# An antibody Fv on a helical surface of a Legionella DUF1311 protein

The binder covers a largely helical surface of a DUF1311 domain-containing protein from Legionella, where acidic side chains lie among hydrophobic patches. Every structure and every effect on binding described here comes from computational prediction, not from experiment.

Target sequence: MINMKLKATLIACLSVLTLSSYANSSENKEVILQQCHDLASTVASLVSSQAKKTCAEKLVIASLHIDTAADWIVEDVHSAAKQELDNAIYSLQYAELNSCNRYIQISHSKLEAQRIKSLL

Starting Fv: VH: EVQLVESGGGLVQPGGSLRLSCAASGFTISAGPMHWVRQAPGKGLEWVASIYVPTGDTSYADSVKGRFTISADTSKNTAYLQMNSLRAEDTAVYYCARAEFDPVSGSQYIGYWGQGTLVTVSS VL: DIQMTQSPSSLSASVGDRVTITCRASQSIDNRLAWYQQKPGKAPKLLIYSASTLQSGVPSRFSGSRSGTDFTLTISSLQPEDFATYYCQQTYGLRRTFGQGTKVEIK

Co-folded model of the target and the binder:
Amino acid sequence: MINMKLKATLIACLSVLTLSSYANSSENKEVILQQCHDLASTVASLVSSQAKKTCAEKLVIASLHIDTAADWIVEDVHSAAKQELDNAIYSLQYAELNSCNRYIQISHSKLEAQRIKSLL
Amino acid sequence: EVQLVESGGGLVQPGGSLRLSCAASGFTISAGPMHWVRQAPGKGLEWVASIYVPTGDTSYADSVKGRFTISADTSKNTAYLQMNSLRAEDTAVYYCARAEFDPVSGSQYIGYWGQGTLVTVSS
Amino acid sequence: DIQMTQSPSSLSASVGDRVTITCRASQSIDNRLAWYQQKPGKAPKLLIYSASTLQSGVPSRFSGSRSGTDFTLTISSLQPEDFATYYCQQTYGLRRTFGQGTKVEIK
């Protein structure tokens, strides 16, 4: 419990301060993986606020793709991971452009998926 | 409903080869990963291999790398495990598996297992 | 690889006992852990996913909890049908590694 909350807080704080300092590839991978899992959970959390069935479906699909990308990031299989993130970005972009509730968070999640992809 | 049916197990001598099949129904394997998990008699579960069907990317447990090949044929909705250079320690029930997704937590788990197919490697 | 250390390897218990099985991950895996029950000659059956969420149709005497990298499966009052082998599995990475299993036997 405490470790989970502290880790999330430290990751948020460290993302600004450690961008130039994380050159270690194994520790960078663990951070990227955690960010990917956090993003999947965040997108999943937006599903219950959706009034439109299509919006809920796209967010579920996006969350699945992000979590699947994390699987392949662990194995350093960047081609599979990038494909899954592209699939997520497509679904998030649909939700972003189709009057889904929480559109600011959806847009931010799309940008976060793009950022994670760029690190691979 | 989702079903996975393994086939192709049997008795084989050390050094021999077998090909296992996992016929899927109720979903399209082309959309994501497929897995093989094995269990030696009286032993625990061991992940063996995975394929990300859309790109063909694969990953293997160290114990089988270089000897086993996972593949998929999307036109038949079937995954395969080609097992070469078989050893006595490869004797196991082989399960294919498909992850299920929990939209509340945003995480995956193995929700679908086949019935298993027995591979026996013995002189 | 993420190693899952499961304990005990076996235990003997009577009907009605409270049974606790633990699993420790070698690194943080958040709540991405599943518990399975397996009876001889059968495929594993999912009991709990996401550390603490009960699968549909699983009796409420089963529960899961997490403290950091330590995960616990609890059977509050053991029933005759609960004598089986139990496995944890991390679902955080592609290599869905399992604990070595806990065999629950009748005393």
């Amino acid at each position: 419990m405490i470790n989970m909350k502290l880790k999330a807080t430290l990751i948020a704080c460290l993302s600004v301060l450690t961008l130039s300092s994380y050159a270690n590839s194994s520790e960078n991978k663990e951070v990227i993986l955690q960010q990917c899992h956090d993003l999947a959970s965040t997108v999943a959390s937006l599903v219950s606020s959706q009034a439109k069935k299509t919006c809920a479906e796209k967010l579920v699909i996006a969350s699945l793709h992000i979590d699947t990308a994390a699987d392949w990031i662990v194995e350093d299989v960047h081609s599979a991971a990038k494909q899954e993130l592209d699939n997520a970005i497509y679904s998030l972009q649909y939700a972003e452009l189709n009057s889904c509730n929480r559109y600011i968070q959806i847009s931010h999640s799309k940008l976060e998926a793009q950022r994670i992809k760029s690190l691979l | 409903e989702v079903q996975l049916v393994e086939s192709g197990g049997g008795l084989v001598q050390p050094g021999g080869s077998l090909r296992l099949s996992c016929a899927a129904s109720g979903f399209t394997i082309s959309a994501g990963p497929m897995h093989w998990v094995r269990q030696a008699p009286g032993k625990g579960l061991e992940w063996v291999a995975s394929i990300y069907v859309p790109t063909g990317d694969t990953s293997y447990a160290d114990s089988v790398k270089g000897r086993f090949t996972i593949s998929a044929d999307t036109s038949k909705n079937t995954a395969y495990l080609q097992m070469n250079s078989l050893r006595a320690e490869d004797t196991a029930v082989y399960y294919c598996a498909r992850a299920e997704f929990d939209p509340v937590s945003g995480s995956q788990y193995i929700g679908y297992w086949g019935q298993g197919t027995l591979v026996t490697v013995s002189s | 690889d993420i190693q899952m250390t499961q304990s005990p390897s076996s235990l003997s218990a009577s009907v009605g006992d409270r049974v606790t099985i633990t699993c420790r991950a070698s690194q943080s895996i958040d709540n991405r852990l599943a518990w399975y029950q397996q009876k001889p000659g059968k495929a594993p059956k999912l009991l709990i996913y996401s550390a603490s969420t009960l699968q549909s149709g699983v009796p409420s005497r089963f529960s899961g909890s997490r403290s950091g990298t330590d995960f616990t499966l609890t059977i509050s009052s053991l029933q005759p049908e609960d004598f089986a082998t139990y496995y944890c599995q991390q679902t955080y990475g592609l290599r869905r590694t399992f604990g070595q299993g806990t065999k629950v036997e009748i005393k």

Numbering runs sequentially along each chain. Binder residues are marked VH or VL, and all others belong to the target. Initially, CDR-H3 lies against Val60, Ser63 and Leu64 and reaches Asp67, Thr68 and Asp71. CDR-H2 covers Trp72 and its neighbours, while VL spans the surface from Leu33 and His37 to Glu75. Each round modifies the working design, the best found up to that point, and is compared with it.

## CDR-H2, CDR-H3 and CDR-L3 around the acidic stretch

If VH Tyr52→Ile/Gln108→Lys is applied, predicted binding stays about flat, and the starting sequence remains the working design. VH Tyr52 rests against Thr68, Trp72, Ala80, Gln83 and Glu84, hydrogen bonding to the last; isoleucine reaches only Thr68. VH Gln108 touches Leu64 and hydrogen bonds to Asp67, Thr68 and Asp71, whereas lysine forms salt bridges with both aspartates. The pose shifts and nearby VH contacts disappear, so the new charge pairs may offset lost packing.

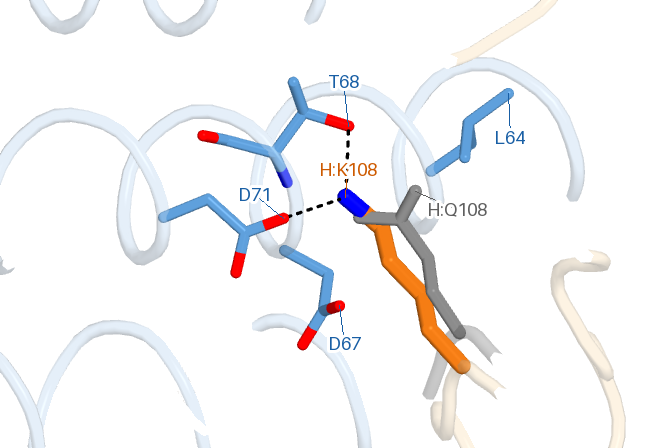
VH Gln108→Lys beside Leu64, Asp67, Thr68 and Asp71, with the old side chain gray, the new one orange and target residues blue. Here and below, any dashes link polar atoms that lie close in one sampled model; some don't hold up in repeat predictions, and the text doesn't count them.

Due to VL Arg95→Asn, the modelled interaction is severely undermined. The arginine in CDR-L3 lies against Glu75 and forms a salt bridge with it. Asparagine is shorter and neutral, which plausibly removes that pairing, although the variant has no reliable pose to inspect.

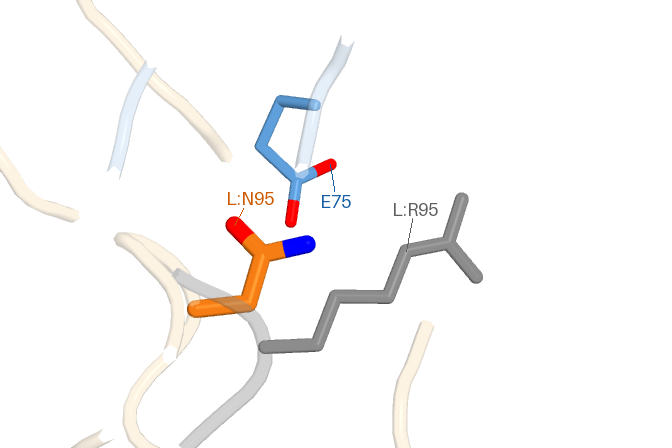
VL Arg95→Asn beside Glu75.

The VH Tyr52→Leu variant's predicted affinity sinks far below that of the working design, and its placement is uncertain. Leucine lacks the broad ring and the hydroxyl that suit Trp72 and Glu84. Yet isoleucine, which also lacks them, is tolerated alongside VH Lys108, so their loss is at most a partial explanation.

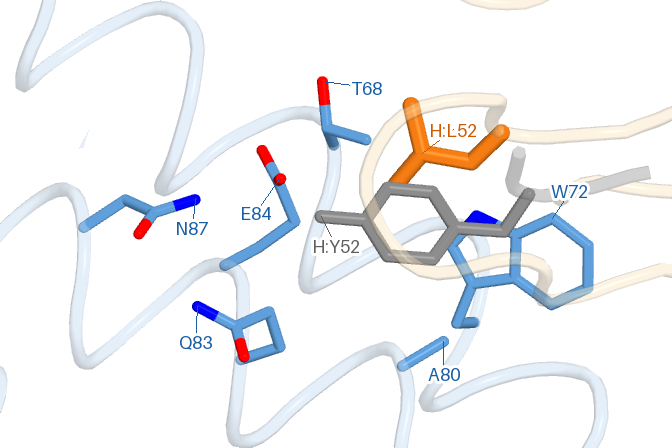
VH Tyr52→Leu, laid onto the earlier design's pose, with Thr68, Trp72, Ala80, Gln83, Glu84 and Asn87.

Checked in silico, VH Ser107→Tyr/VL Arg95→Gly looks like a downgrade. VH Ser107 in CDR-H3 only grazes Asp67, and tyrosine adds considerable bulk there, while glycine removes the side chain that pairs with Glu75. With two substitutions and no dependable pose, the cost cannot be apportioned.

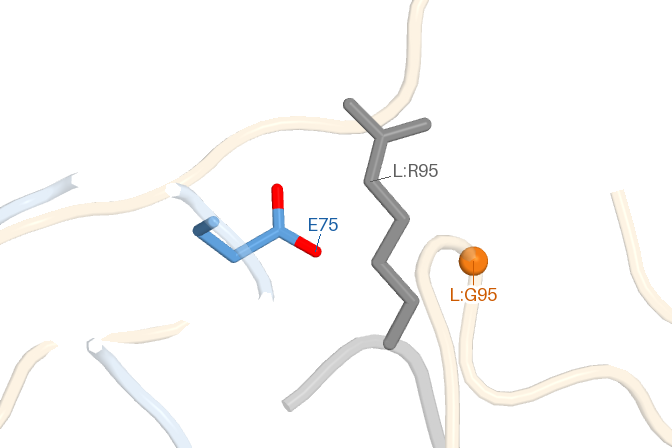
VL Arg95→Gly, laid onto the earlier design's pose, with Glu75.

Following VH Ser50→Arg/Val104→Ile, the Fv is predicted to bind more weakly. Both original residues are marginal contacts, VH Ser50 with Trp72 and VH Val104 with Ala44. Larger side chains might crowd the interface, particularly the long, charged arginine, but the complex is too uncertain to show this.

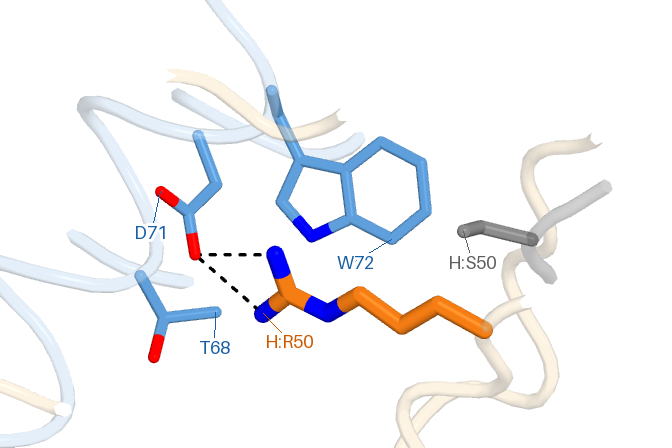
VH Ser50→Arg near Thr68, Asp71 and Trp72.

With VL Arg95→Met, the binder is expected to bind less tightly and has no well-defined pose. Methionine retains much of arginine's length and flexibility but cannot form a salt bridge with Glu75. All three replacements tried here are neutral and occur in lower-ranked variants, suggesting that the positive charge matters.

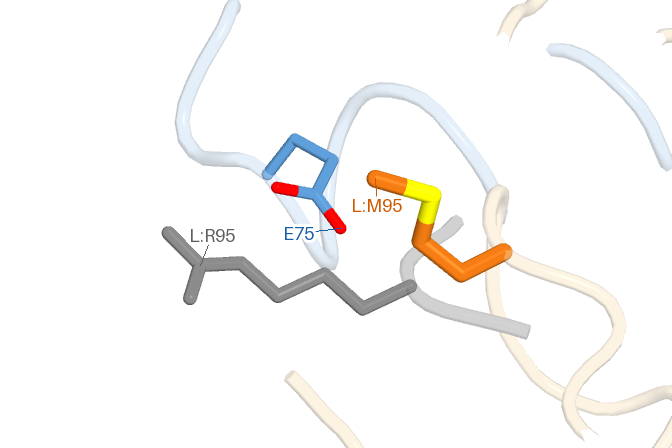
VL Arg95→Met beside Glu75.

## The light chain at Leu33 and His37

If VL Tyr92→Ile/Arg96→Glu is introduced, predicted binding drops steeply. VL Tyr92 lies against Leu33 and His37, with a backbone hydrogen bond to the histidine, and VL Arg96 forms a salt bridge with Asp71. Glutamate would turn that attraction into repulsion, while isoleucine removes the ring. Either could contribute, and no trustworthy pose separates them.

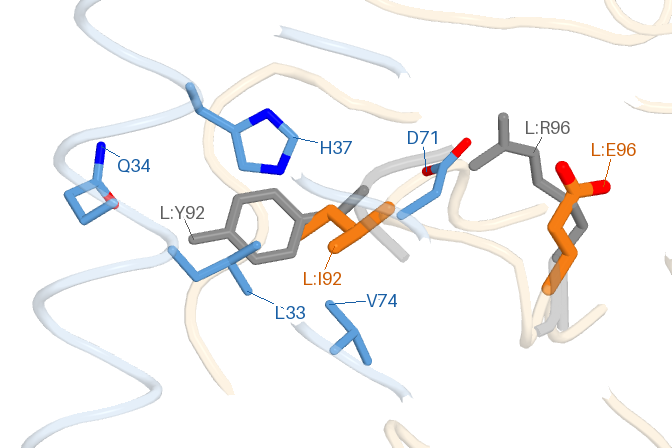
VL Tyr92→Ile/Arg96→Glu, laid onto the earlier design's pose, with Leu33, Gln34, His37, Asp71 and Val74.

Due to VL Ser28→Ala/Tyr92→Phe, the computed interaction is weakened and the pose becomes uncertain. VL Ser28 in CDR-L1 has no stable target contact, and phenylalanine preserves the ring at VL position 92. Each substitution removes only a hydroxyl, and the original contacts do not explain the decline.

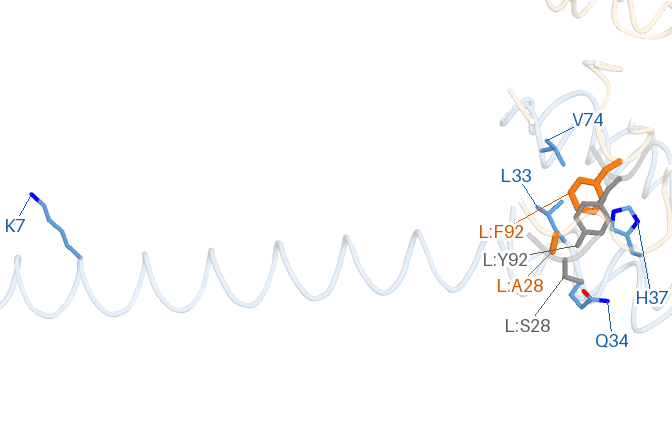
VL Ser28→Ala/Tyr92→Phe with Lys7, Leu33, Gln34, His37 and Val74.

The VL Tyr92→Ala variant's modelled affinity falls below that of the working design, again without a secure pose. A methyl group is unlikely to cover Leu33 and His37 as tyrosine does. This single substitution supports a role for the side chain, though the phenylalanine variant leaves open whether a ring alone suffices.

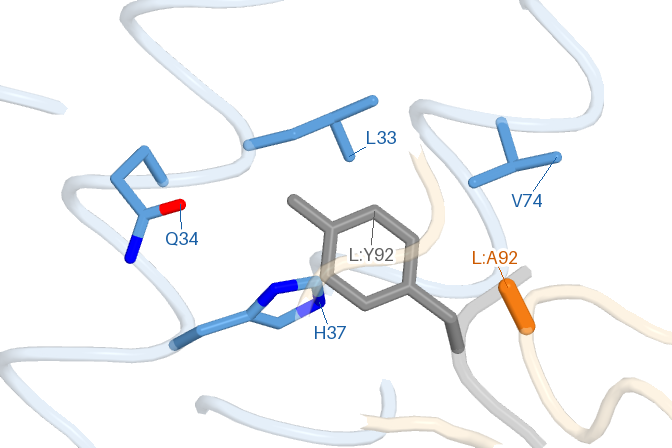
VL Tyr92→Ala with Leu33, Gln34, His37 and Val74.

## The heavy chain around Trp72

Checked computationally, VH Pro33→Tyr/Ser105→Gly looks like an upgrade, and it becomes the working design. VH Pro33 in CDR-H1 touches only Thr68. Tyrosine contacts Thr68, Asp71 and Trp72 and hydrogen bonds to the latter two, its ring and hydroxyl suiting this partly polar patch. VH Gly105 keeps the serine's backbone hydrogen bond to Ser41. VL Leu94 gains a backbone hydrogen bond to Asp71, while CDR-H2 loses some contact with Val77, Ala80 and Gln83. The tyrosine is the more visible change, but neither substitution is tested alone.

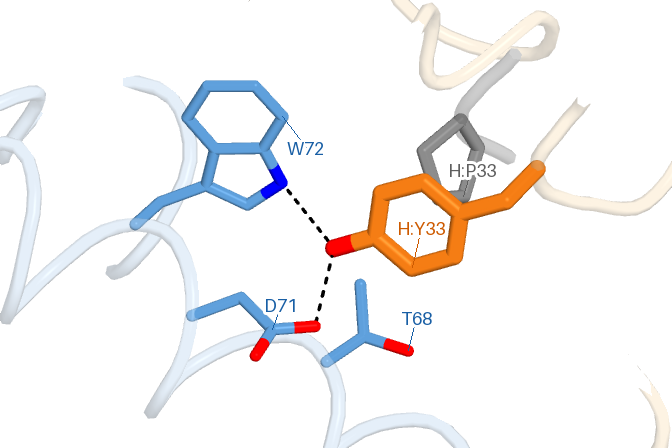
VH Pro33→Tyr with Thr68, Asp71 and Trp72.

Following VH Asp57→Leu/VL Asn31→Ser, the Fv is predicted to bind more strongly, and both substitutions are carried forward. VH Asp57 by now contacts only Trp72, whereas leucine reaches Trp72, Val77 and Ala80, although VH Tyr33 stops packing against the tryptophan. A hydrophobic side chain plausibly suits this nonpolar patch better than a carboxylate. VL position 31 has no persistent target contact before or after, but an indirect contribution remains possible.

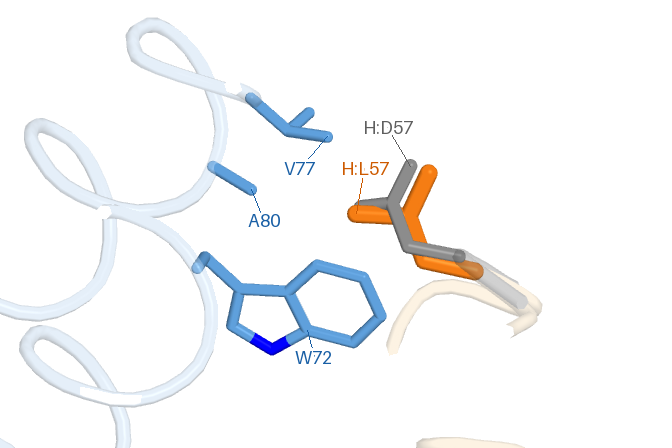
VH Asp57→Leu with Trp72, Val77 and Ala80.

## CDR-H3 from Val60 to Asp71

With VH Phe101→Ile, the binder is expected to bind much less tightly. The phenylalanine lies across Val60, Ser63 and Leu64. Isoleucine is also hydrophobic but is smaller and branched near the backbone, so the patch appears to need a broad, flat side chain. The variant itself cannot be placed reliably.

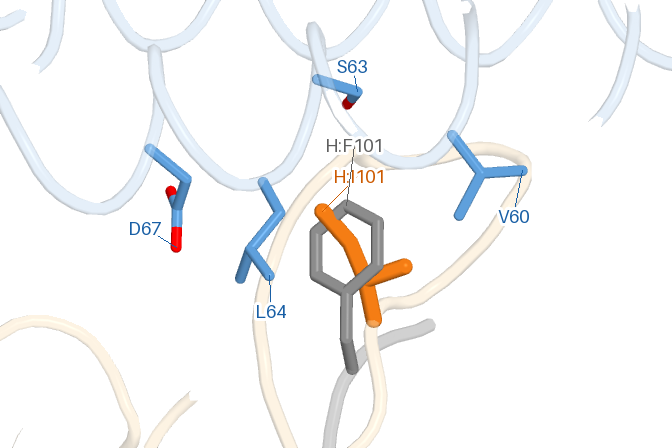
VH Phe101→Ile with Val60, Ser63, Leu64 and Asp67.

If VH Phe101→Ala/VL Asp30→Ser is applied, predicted binding again goes down sharply, with no convincing pose. Alanine removes the ring altogether. VL Asp30 hydrogen bonds to Gln34 but sits near the like charge of Asp38, so serine could relieve repulsion while sacrificing a bond. Any such benefit is hidden, and the preceding round makes the missing ring a likely cause.

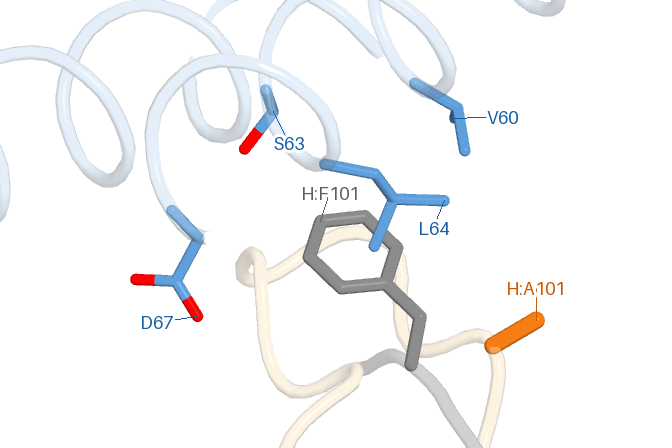
VH Phe101→Ala with Val60, Ser63, Leu64 and Asp67.

Due to VH Gln108→Lys, now made alone, the modelled interaction is undermined. Glutamine touches Leu64 and hydrogen bonds to Asp67 and Thr68. Lysine bridges Asp67 and Asp71 and bonds to the Asp67 backbone, but gives up Leu64 and Thr68. VH Phe101 gains contact with Asp67, while VH Tyr33 loses its hydrogen bond to Trp72, VH Tyr52 its bond to Glu84, and VH Leu57 its contact with Ala80. As in the first round, the salt bridges come with losses elsewhere, which here seem to outweigh them.

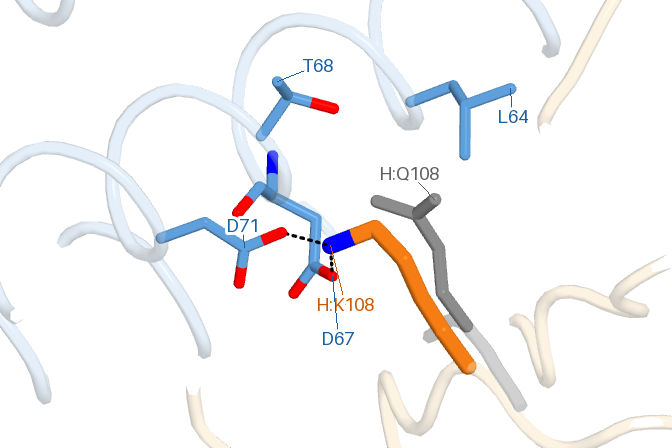
VH Gln108→Lys with Leu64, Asp67, Thr68 and Asp71.

## CDR-H2 and CDR-L3 from Val74 to Ala80

The VH Leu57→Pro variant's predicted affinity stays about level with the working design, which keeps leucine. Proline retains Trp72 and Ala80 but loses Val77, while VH Tyr33 regains packing against Trp72. The position apparently accepts nonpolar side chains of quite different shapes.

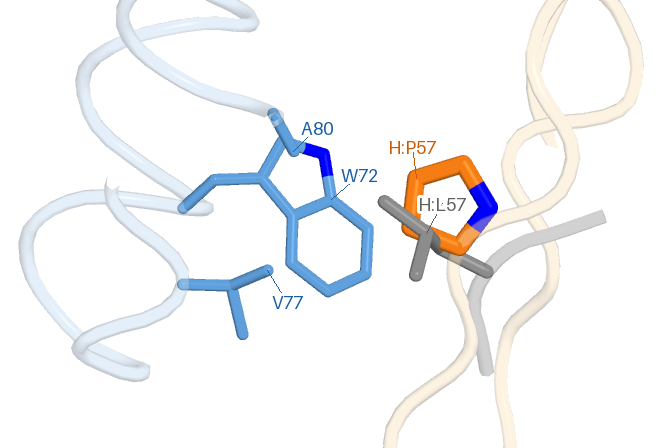
VH Leu57→Pro with Trp72, Val77 and Ala80.

Checked in silico, VL Gly93→Ile looks like a large upgrade and is adopted. Glycine in CDR-L3 only brushes Asp71 and Val74, whereas isoleucine settles against Val74. VL Arg32 also gains a hydrogen bond to Ser41, and VH Leu57 loses Ala80. The gain belongs to this one substitution, probably because it covers a hydrophobic side chain and perhaps also stiffens the loop.

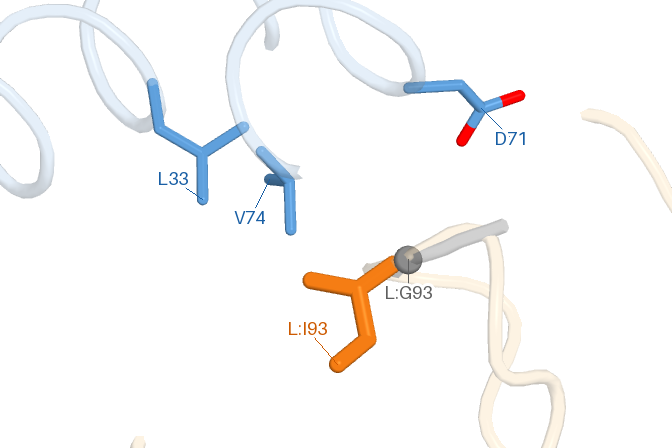
VL Gly93→Ile with Leu33, Asp71 and Val74.

## The interface as a whole

The best design overall carries VH Pro33→Tyr/Asp57→Leu/Ser105→Gly and VL Asn31→Ser/Gly93→Ile. Its interface is modelled with confidence, and it is predicted to bind far better than the starting Fv.

Final Fv: VH: EVQLVESGGGLVQPGGSLRLSCAASGFTISAGYMHWVRQAPGKGLEWVASIYVPTGLTSYADSVKGRFTISADTSKNTAYLQMNSLRAEDTAVYYCARAEFDPVGGSQYIGYWGQGTLVTVSS VL: DIQMTQSPSSLSASVGDRVTITCRASQSIDSRLAWYQQKPGKAPKLLIYSASTLQSGVPSRFSGSRSGTDFTLTISSLQPEDFATYYCQQTYILRRTFGQGTKVEIK

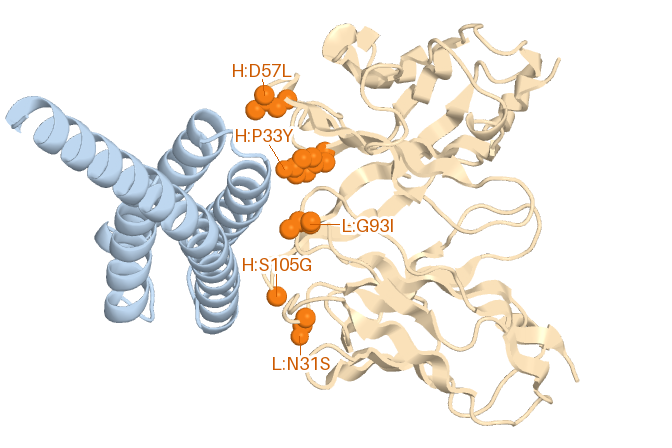
The whole final complex, with the target pale blue, the binder pale orange and side chains that differ from the start as orange spheres.

The predictions favor close coverage of the target's nonpolar patches. The clearest cases are isoleucine at VL position 93 against Val74 and phenylalanine at VH position 101 across Val60, Ser63 and Leu64. Leucine or proline suits VH position 57 beside Trp72. Tyrosine is preferred where packing and hydrogen bonding coincide: VH position 33 at Thr68, Asp71 and Trp72, VH position 52 at Trp72 and Glu84, and VL position 92 at Leu33, Gln34 and His37. Support for VH Tyr33 and Leu57 comes from paired substitutions.

The acidic residues appear to reward positive charge only in particular places. VL Arg32 pairs with Asp67 and VL Arg96 with Asp71. VL Arg95 is also worth keeping, although its early salt bridge with Glu75 is not among the final contacts. At VH position 108, neutral glutamine is favored over lysine despite the neighbouring aspartates. The predictions argue against aliphatic replacements for VH Phe101 or VL Tyr92, leucine at VH position 52 and neutral residues at VL position 95. More tentatively, they discourage glutamate facing Asp71 and added bulk at VH positions 50, 104 and 107.